# Substitutions in a nanobody against a Streptomyces ESAT-6-like protein

Target, an ESAT-6-like protein from Streptomyces: MSDIDRGAKLEKLQKLYEAFQKKETEVRDLIHLLDGQANDSHGFWKGPGADRFRDEWREFKPQMNRLADSLGDAHKSAKNSHDRIEQATAR

Starting nanobody (VHH), numbered sequentially along the chain: QLQLVESGGGLVQPGGSLRLSCAASGFTFSNYAMAWVRQPHGKGLEYIATILALIDHPYYSDSVKGRFTISRDNAKNTLYLQMNSLKPEDTAMYYCARLNKYDLYEIDYKGQGTQVTVSS

Predicted starting complex, target first:
Amino acid sequence: MSDIDRGAKLEKLQKLYEAFQKKETEVRDLIHLLDGQANDSHGFWKGPGADRFRDEWREFKPQMNRLADSLGDAHKSAKNSHDRIEQATAR
Amino acid sequence: QLQLVESGGGLVQPGGSLRLSCAASGFTFSNYAMAWVRQPHGKGLEYIATILALIDHPYYSDSVKGRFTISRDNAKNTLYLQMNSLKPEDTAMYYCARLNKYDLYEIDYKGQGTQVTVSS
Repeated sequence: MSDIDRGAKLEKLQKLYEAFQKKETEVRDLIHLLDGQANDSHGFWKGPGADRFRDEWREFKPQMNRLADSLGDAHKSAKNSHDRIEQATAR
Repeated sequence: QLQLVESGGGLVQPGGSLRLSCAASGFTFSNYAMAWVRQPHGKGLEYIATILALIDHPYYSDSVKGRFTISRDNAKNTLYLQMNSLKPEDTAMYYCARLNKYDLYEIDYKGQGTQVTVSS
């Protein structure tokens, strides 16, 4: 594998792990936006049905955070692989 | 090392304007929701403005809504607060804060602050 091919591989790996980190952030922004809207609904929507909806969101929110965590874990795994290859080829 | 460094505070007359800046380093700025919080002398912290990491959706407390504008430049790792129509009640130490990624009501890290004093 030439130095040029090795450099291109590392650049592609970097774009990959950056993509996963960006998607983790996007999912967390989505969670925060929806959580704010669900909380704001107290101002216009009341009653047992409304309370049930907000309770269901509160129970669902941790599932979405686990999805974001998994994207973060994938980012870390790909970055660690990139860094190991980079360090090995620098010797 | 994680750092948040606020600047732009000072003494200003009522009705005046100030622009605060916060330079972030030591973490990936674009991954975090950020806030401005303030503490008047002898009082507790007040959340005054928040902004999400990537989505352009700011939140403002009622005390500053319509007068203050939060913004960020992720390419420059900088958070801003434009403060217009300043009142004596706005006198406080102003802090740049990085918010917890699970809960925007929890601060992970707060800078040292910049003093804003509004008086005649």

All structures and binding outcomes here were computed predictions, with no experimental measurements behind them.

## Trial 1: N31S and H57V

With N31S and H57V introduced into the starting binder, binding was predicted to improve. Binder N31 had rested against target Q21 and hydrogen-bonded to target T25, and the shorter serine kept only the hydrogen bond. Binder V57 lay against target L33, as H57 had. A nonpolar valine may suit that leucine better than a polar imidazole does, although the pairing left the credit unassigned. Both substitutions were carried forward as the running best.

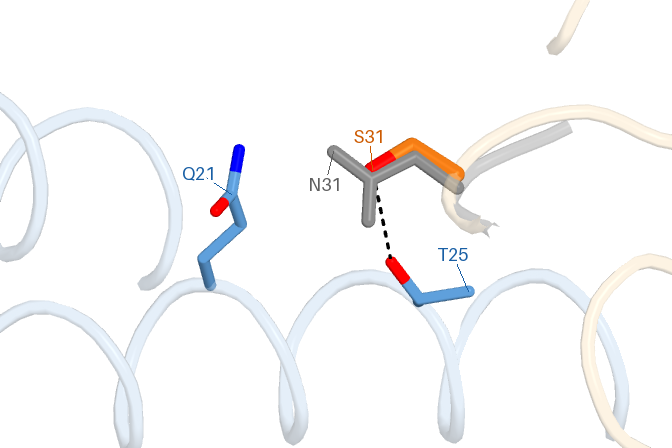
N31S beside target Q21 and T25, with the old side chain in gray, the new one in orange and target residues in blue. The close-ups each come from a single predicted structure, whose polar contacts are dashed; the text counts only contacts that most of the models share.

## Trial 2: T28S and L52M

In the T28S and L52M variant, predicted recognition of the target was poorer than in the running best. Binder position 28 only grazed target Q21 with either side chain. Binder L52 had sat against target D29 and H32, and methionine kept both contacts while also reaching target L33. The longer, more flexible chain may have fitted less snugly than branched leucine, but the contacts alone did not explain the loss. Neither substitution was kept.

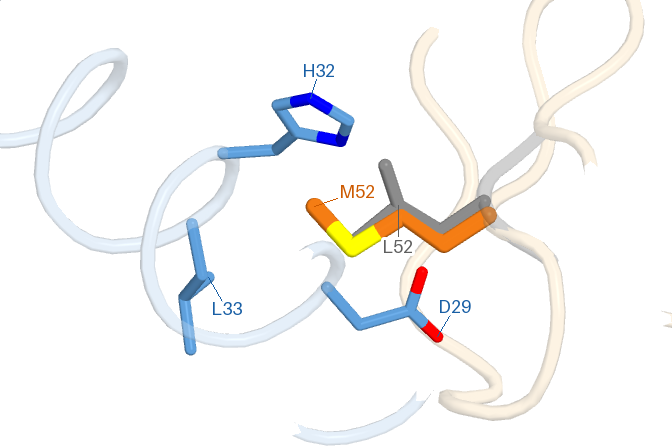
L52M with target D29, H32 and L33.

## Trial 3: S30L and L52N

Against the running best, S30L with L52N was predicted to lose on binding by a wide margin. Binder S30 had been in marginal contact with target T25, and binder L52 had leaned on target D29 and H32. The variant could not be placed reliably on the target, so there were no new contacts to read. Replacing an interface leucine with a polar amide seemed the likelier cause, though S30L could have contributed. The pair was dropped.

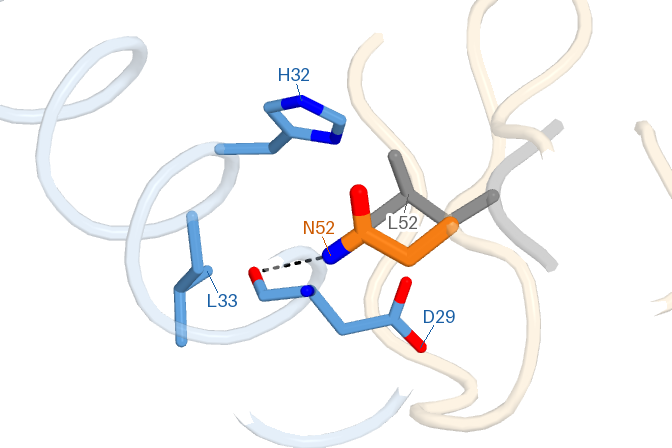
L52N near target D29, H32 and L33.

## Trial 4: Y105K

Against the target, Y105K made for a better predicted binder. Neither tyrosine nor lysine at binder position 105 held a consistent contact with the target, so the contacts offered no explanation. An indirect effect on loop shape or overall charge was possible. Because it was made alone, Y105K could be credited with the gain, and it joined N31S and H57V in the running best.

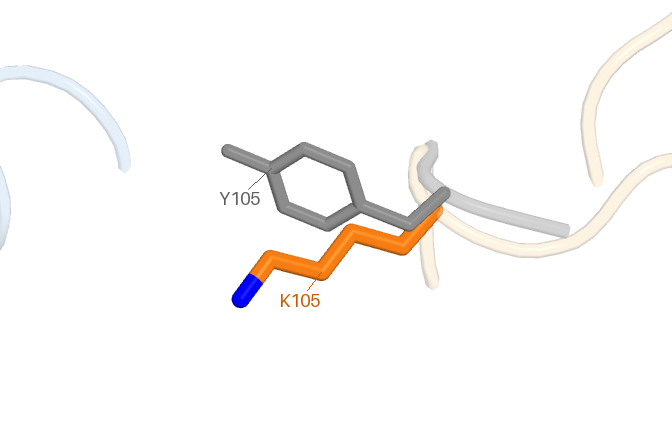
Y105K, with no target residue close enough to be drawn.

## Trial 5: I55L and P58K

The computed consequence of I55L and P58K for complex formation was a gain. Like isoleucine before it, binder L55 lay against target D29 and hydrogen-bonded to it through the backbone. Binder position 58 had no lasting target contact before or after, and binder L54 lost its contact with target E26.

These contacts did not account for the improvement. Leucine branches farther from the backbone than isoleucine, and removing a proline frees the main chain, so either substitution might have let this segment settle more comfortably. Both were carried forward.

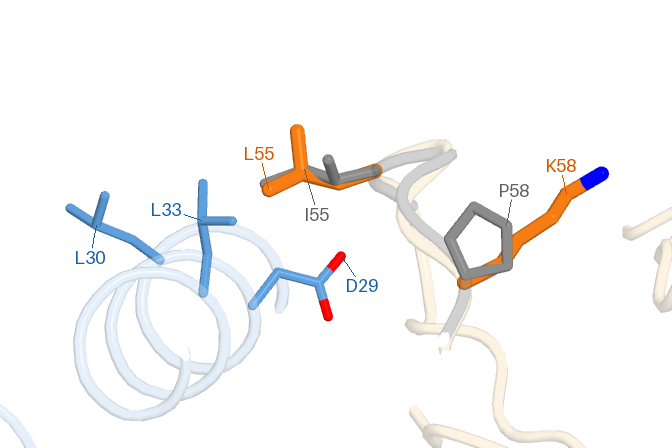
I55L and P58K with target D29, L30 and L33.

## Trial 6: S31W and D103H

When S31W and D103H were introduced, binding was predicted to weaken. In the running best, binder S31 only skimmed target Q21 and T25, whereas tryptophan pressed against Q21. Binder position 103 stayed at the fringe of target H32 but lost its negative charge. Either the bulk of the indole or the missing carboxylate could have outweighed the added contact. The running best stayed as it was.

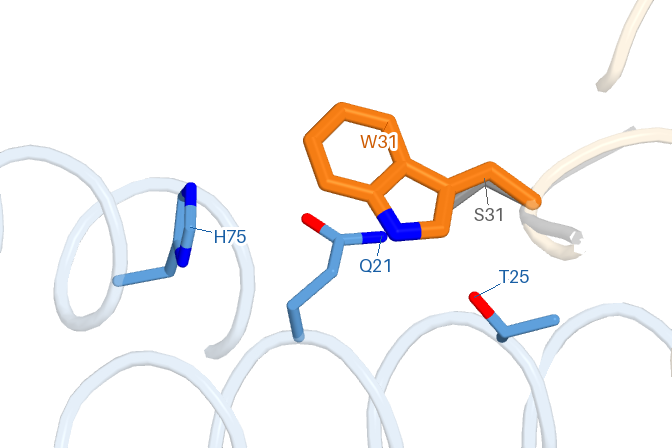
S31W with target Q21, T25 and H75.

## Trial 7: T28N and L52R

In the T28N and L52R variant, modelled recognition was far poorer than in the running best. No dependable bound arrangement emerged. Binder T28 had only brushed target Q21, so suspicion fell mainly on the loss of binder L52 against target D29 and H32. Arginine could in principle pair with that aspartate, but the methionine, asparagine and arginine variants together suggested a site that preferred leucine's compact, nonpolar shape. Each carried a second substitution, which limited the inference. This pair was discarded.

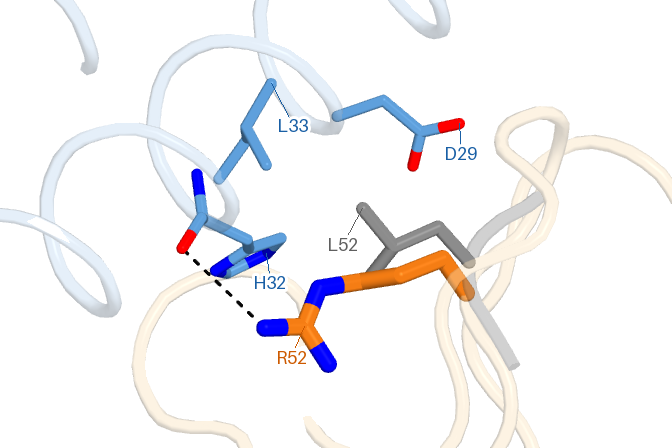
L52R alongside target D29, H32 and L33.

## Trial 8: A53G and L55I

Compared with the running best, A53G with L55I lost on predicted binding. Both binder positions kept their backbone hydrogen bonds to target D29, and I55 still lay against it. Binder L54 even gained a contact with target K22, so the contacts gave no clear reason for the decline. Glycine may have made the loop more flexible and costlier to order, and the return to isoleucine may have undone part of the gain in trial 5. Neither was retained.

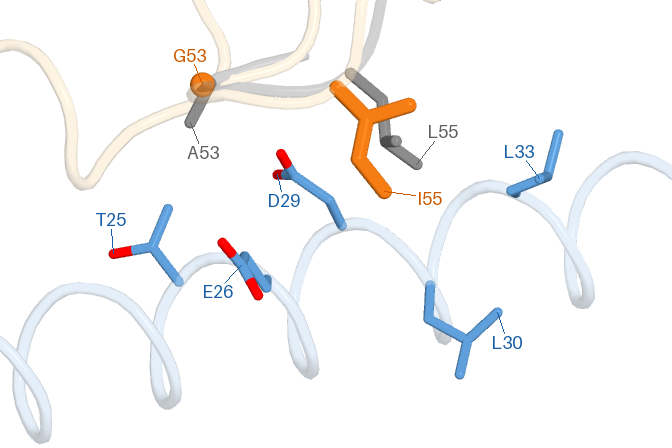
A53G and L55I with target T25, E26, D29, L30 and L33.

## Trial 9: S31R and L104F

S31R and L104F made for a much worse predicted binder against the target. Where binder S31 had scarcely reached target Q21 and T25, arginine lay along Q21 and formed a salt bridge with target E24. Binder F104 met target H32, as leucine had. The size of the loss was not evident from these contacts. An exposed salt bridge may not have repaid the cost of desolvating and immobilizing arginine, or the rigid phenyl ring may have fitted the histidine poorly. Both substitutions were set aside.

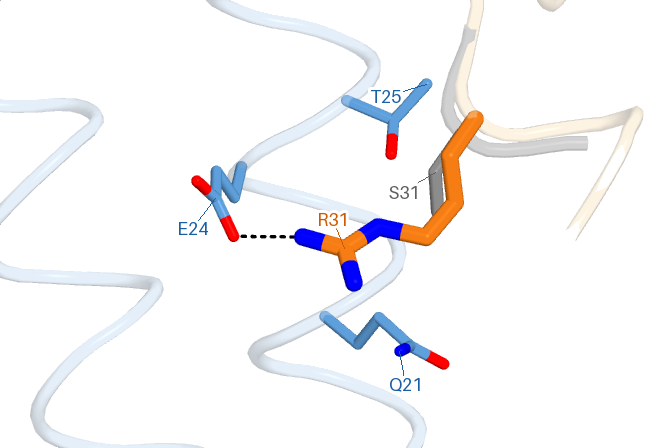
S31R with target Q21, E24 and T25.

## Trial 10: A53Y and L54D

For A53Y and L54D, the predicted effect on complex formation was a large loss. Binder A53 and L54 had both made backbone hydrogen bonds to target D29, with the leucine also resting on target T25. The variant's position on the target was too uncertain to interpret. Tyrosine may have crowded a closely approaching backbone, while aspartate would have brought a negative charge near target E26 and D29. The running best was unchanged.

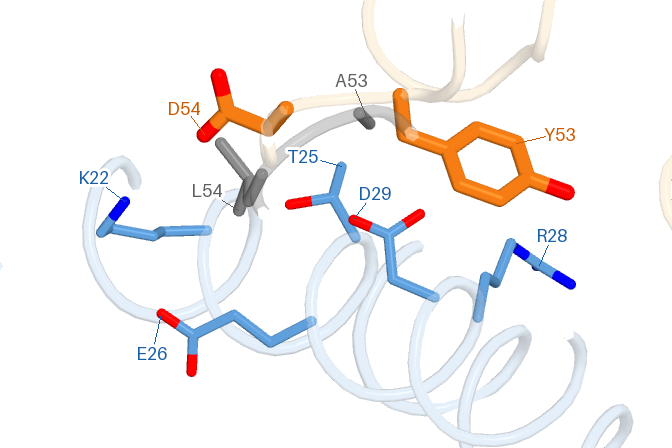
A53Y and L54D with target K22, T25, E26, R28 and D29.

## Trial 11: L55I and Y102T

With L55I and Y102T in the binder, binding was expected to stay about the same. Binder I55 preserved the backbone hydrogen bond and side-chain contact with target D29 and also reached target L33, while binder L54 regained target E26. Binder Y102 had lain against target N65 and D69 and hydrogen-bonded to D69, but threonine made only glancing contact with target R28, H32 and N65. Gains in one loop may have offset losses in the other, or the tyrosine may have mattered less than its contacts implied. The variant was not adopted.

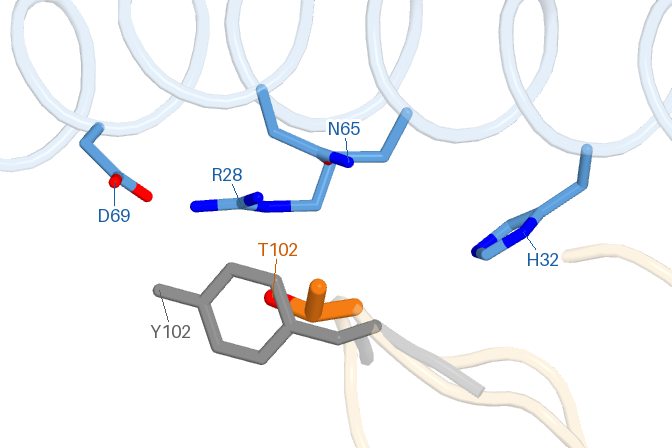
Y102T with target R28, H32, N65 and D69.

## Trial 12: L54T

In the L54T variant, computed recognition of the target fell below that of the running best. Binder T54 kept the backbone hydrogen bond to target D29 and added one from its side chain, but gave up leucine's contact with target T25. The new bond apparently did not make up for the lost nonpolar surface, perhaps because water already satisfies a hydroxyl well in the unbound state. Leucine was retained.

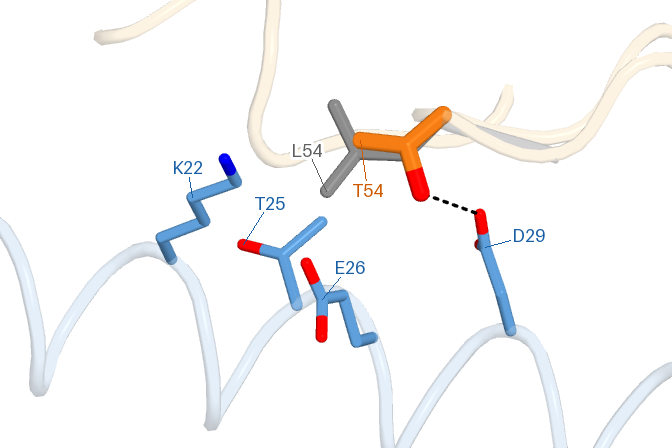
L54T with target K22, T25, E26 and D29.

## Trial 13: L54A

Against the running best, L54A was predicted to lose on binding. The backbone hydrogen bond to target D29 survived, but alanine no longer reached target T25. Since no polar group was introduced, this result pointed more directly to the value of the leucine side chain, in agreement with the threonine and aspartate variants. Binder L54 again stayed.

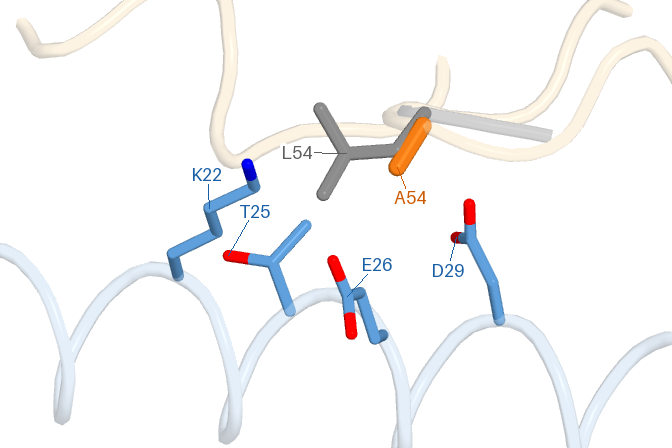
L54A near target K22, T25, E26 and D29.

## Trial 14: K101Q and D103L

K101Q and D103L yielded a binder modelled as worse against the target. Binder K101 had lain against target R28, despite their like charges, and made a backbone hydrogen bond to target H32. Glutamine kept both interactions without the repulsion, while leucine at binder position 103 lost aspartate's faint contact with H32. Any electrostatic relief was apparently outweighed. As in trial 6, removing the aspartate might have unsettled the loop, though neither trial isolated it. The pair was not kept.

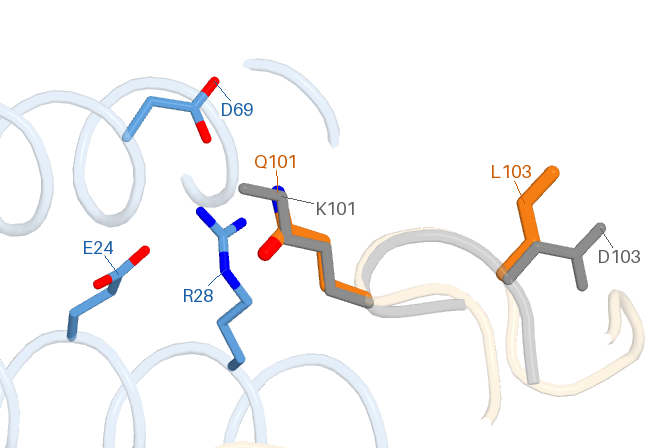
K101Q and D103L with target E24, R28 and D69.

## Trial 15: V57L and L104V

The predicted consequence of V57L and L104V for complex formation was a loss. Binder position 57 still met target L33, and binder position 104 still met target H32. With the partners unchanged, the cause was unclear. One side chain had grown by a carbon and the other had shrunk by one, which suggested that size and branching mattered at one or both sites. Binder V57 and L104 remained.

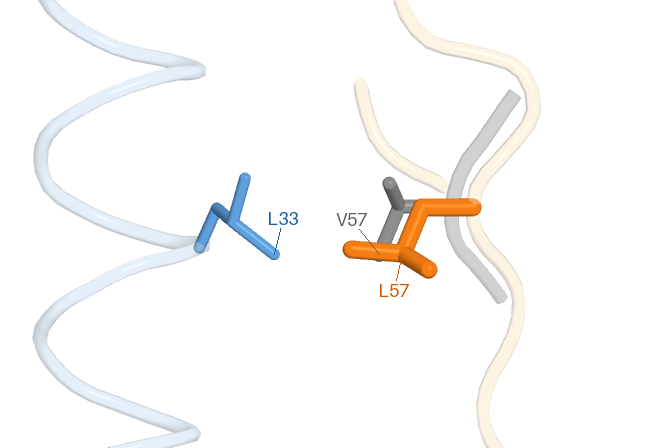
V57L beside target L33.

## Trial 16: S30K and D103E

Introducing S30K and D103E left predicted binding about the same. Binder position 30 remained at the edge of target T25. Binder D103 had lightly touched target H32, whereas the longer glutamate formed a salt bridge with target K61 and came close to the like charge of target D35. The attraction and repulsion may have roughly cancelled. Neither substitution was carried forward.

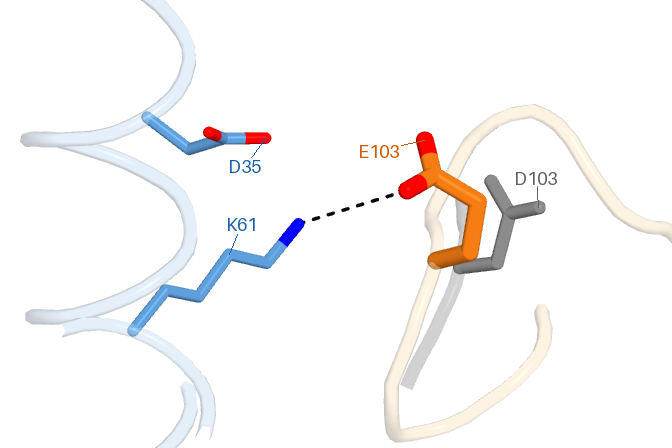
D103E with target D35 and K61.

## The final design

The overall best design came from trial 5 and carried N31S, I55L, H57V, P58K and Y105K. It was predicted to bind far better than the start, with moderate confidence in the modelled interface.

Final sequence: QLQLVESGGGLVQPGGSLRLSCAASGFTFSSYAMAWVRQPHGKGLEYIATILALLDVKYYSDSVKGRFTISRDNAKNTLYLQMNSLKPEDTAMYYCARLNKYDLKEIDYKGQGTQVTVSS

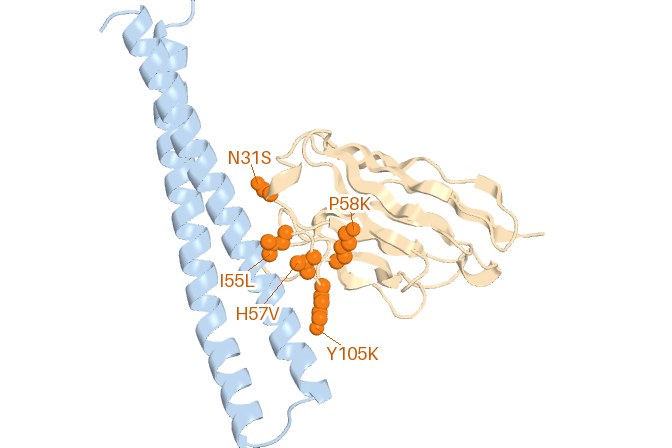
The whole final complex, with the target in pale blue, the binder in pale orange and side chains that differ from the start as orange spheres.

## What the target wanted from a binder

The predictions favored a binder that held target D29 through backbone hydrogen bonds from positions 53 to 55, surrounded by modestly sized nonpolar side chains. Binder L54 against target T25 had the most direct support. Paired substitutions suggested leucine at 52 against target D29 and H32, alanine at 53, leucine or possibly isoleucine at 55, valine at 57 against target L33, and leucine at 104 against target H32.

Binder K101 engaged target R28 and H32, and binder Y102 reached target N65 and D69, although threonine was tolerated there alongside L55I. At the binder's periphery, the predictions leaned toward a small residue at 31 and an acidic one at 103, and preferred lysine to tyrosine at 105.

The changes to avoid, on these predictions, were shorter or polar side chains at binder position 54 and, less certainly, polar or charged ones at 52, glycine or a large ring at 53, bulk at 31 and a change of size at 104. An added hydrogen bond or salt bridge did not guarantee better predicted binding, and preserving the nonpolar fit along the target helix appeared to matter more.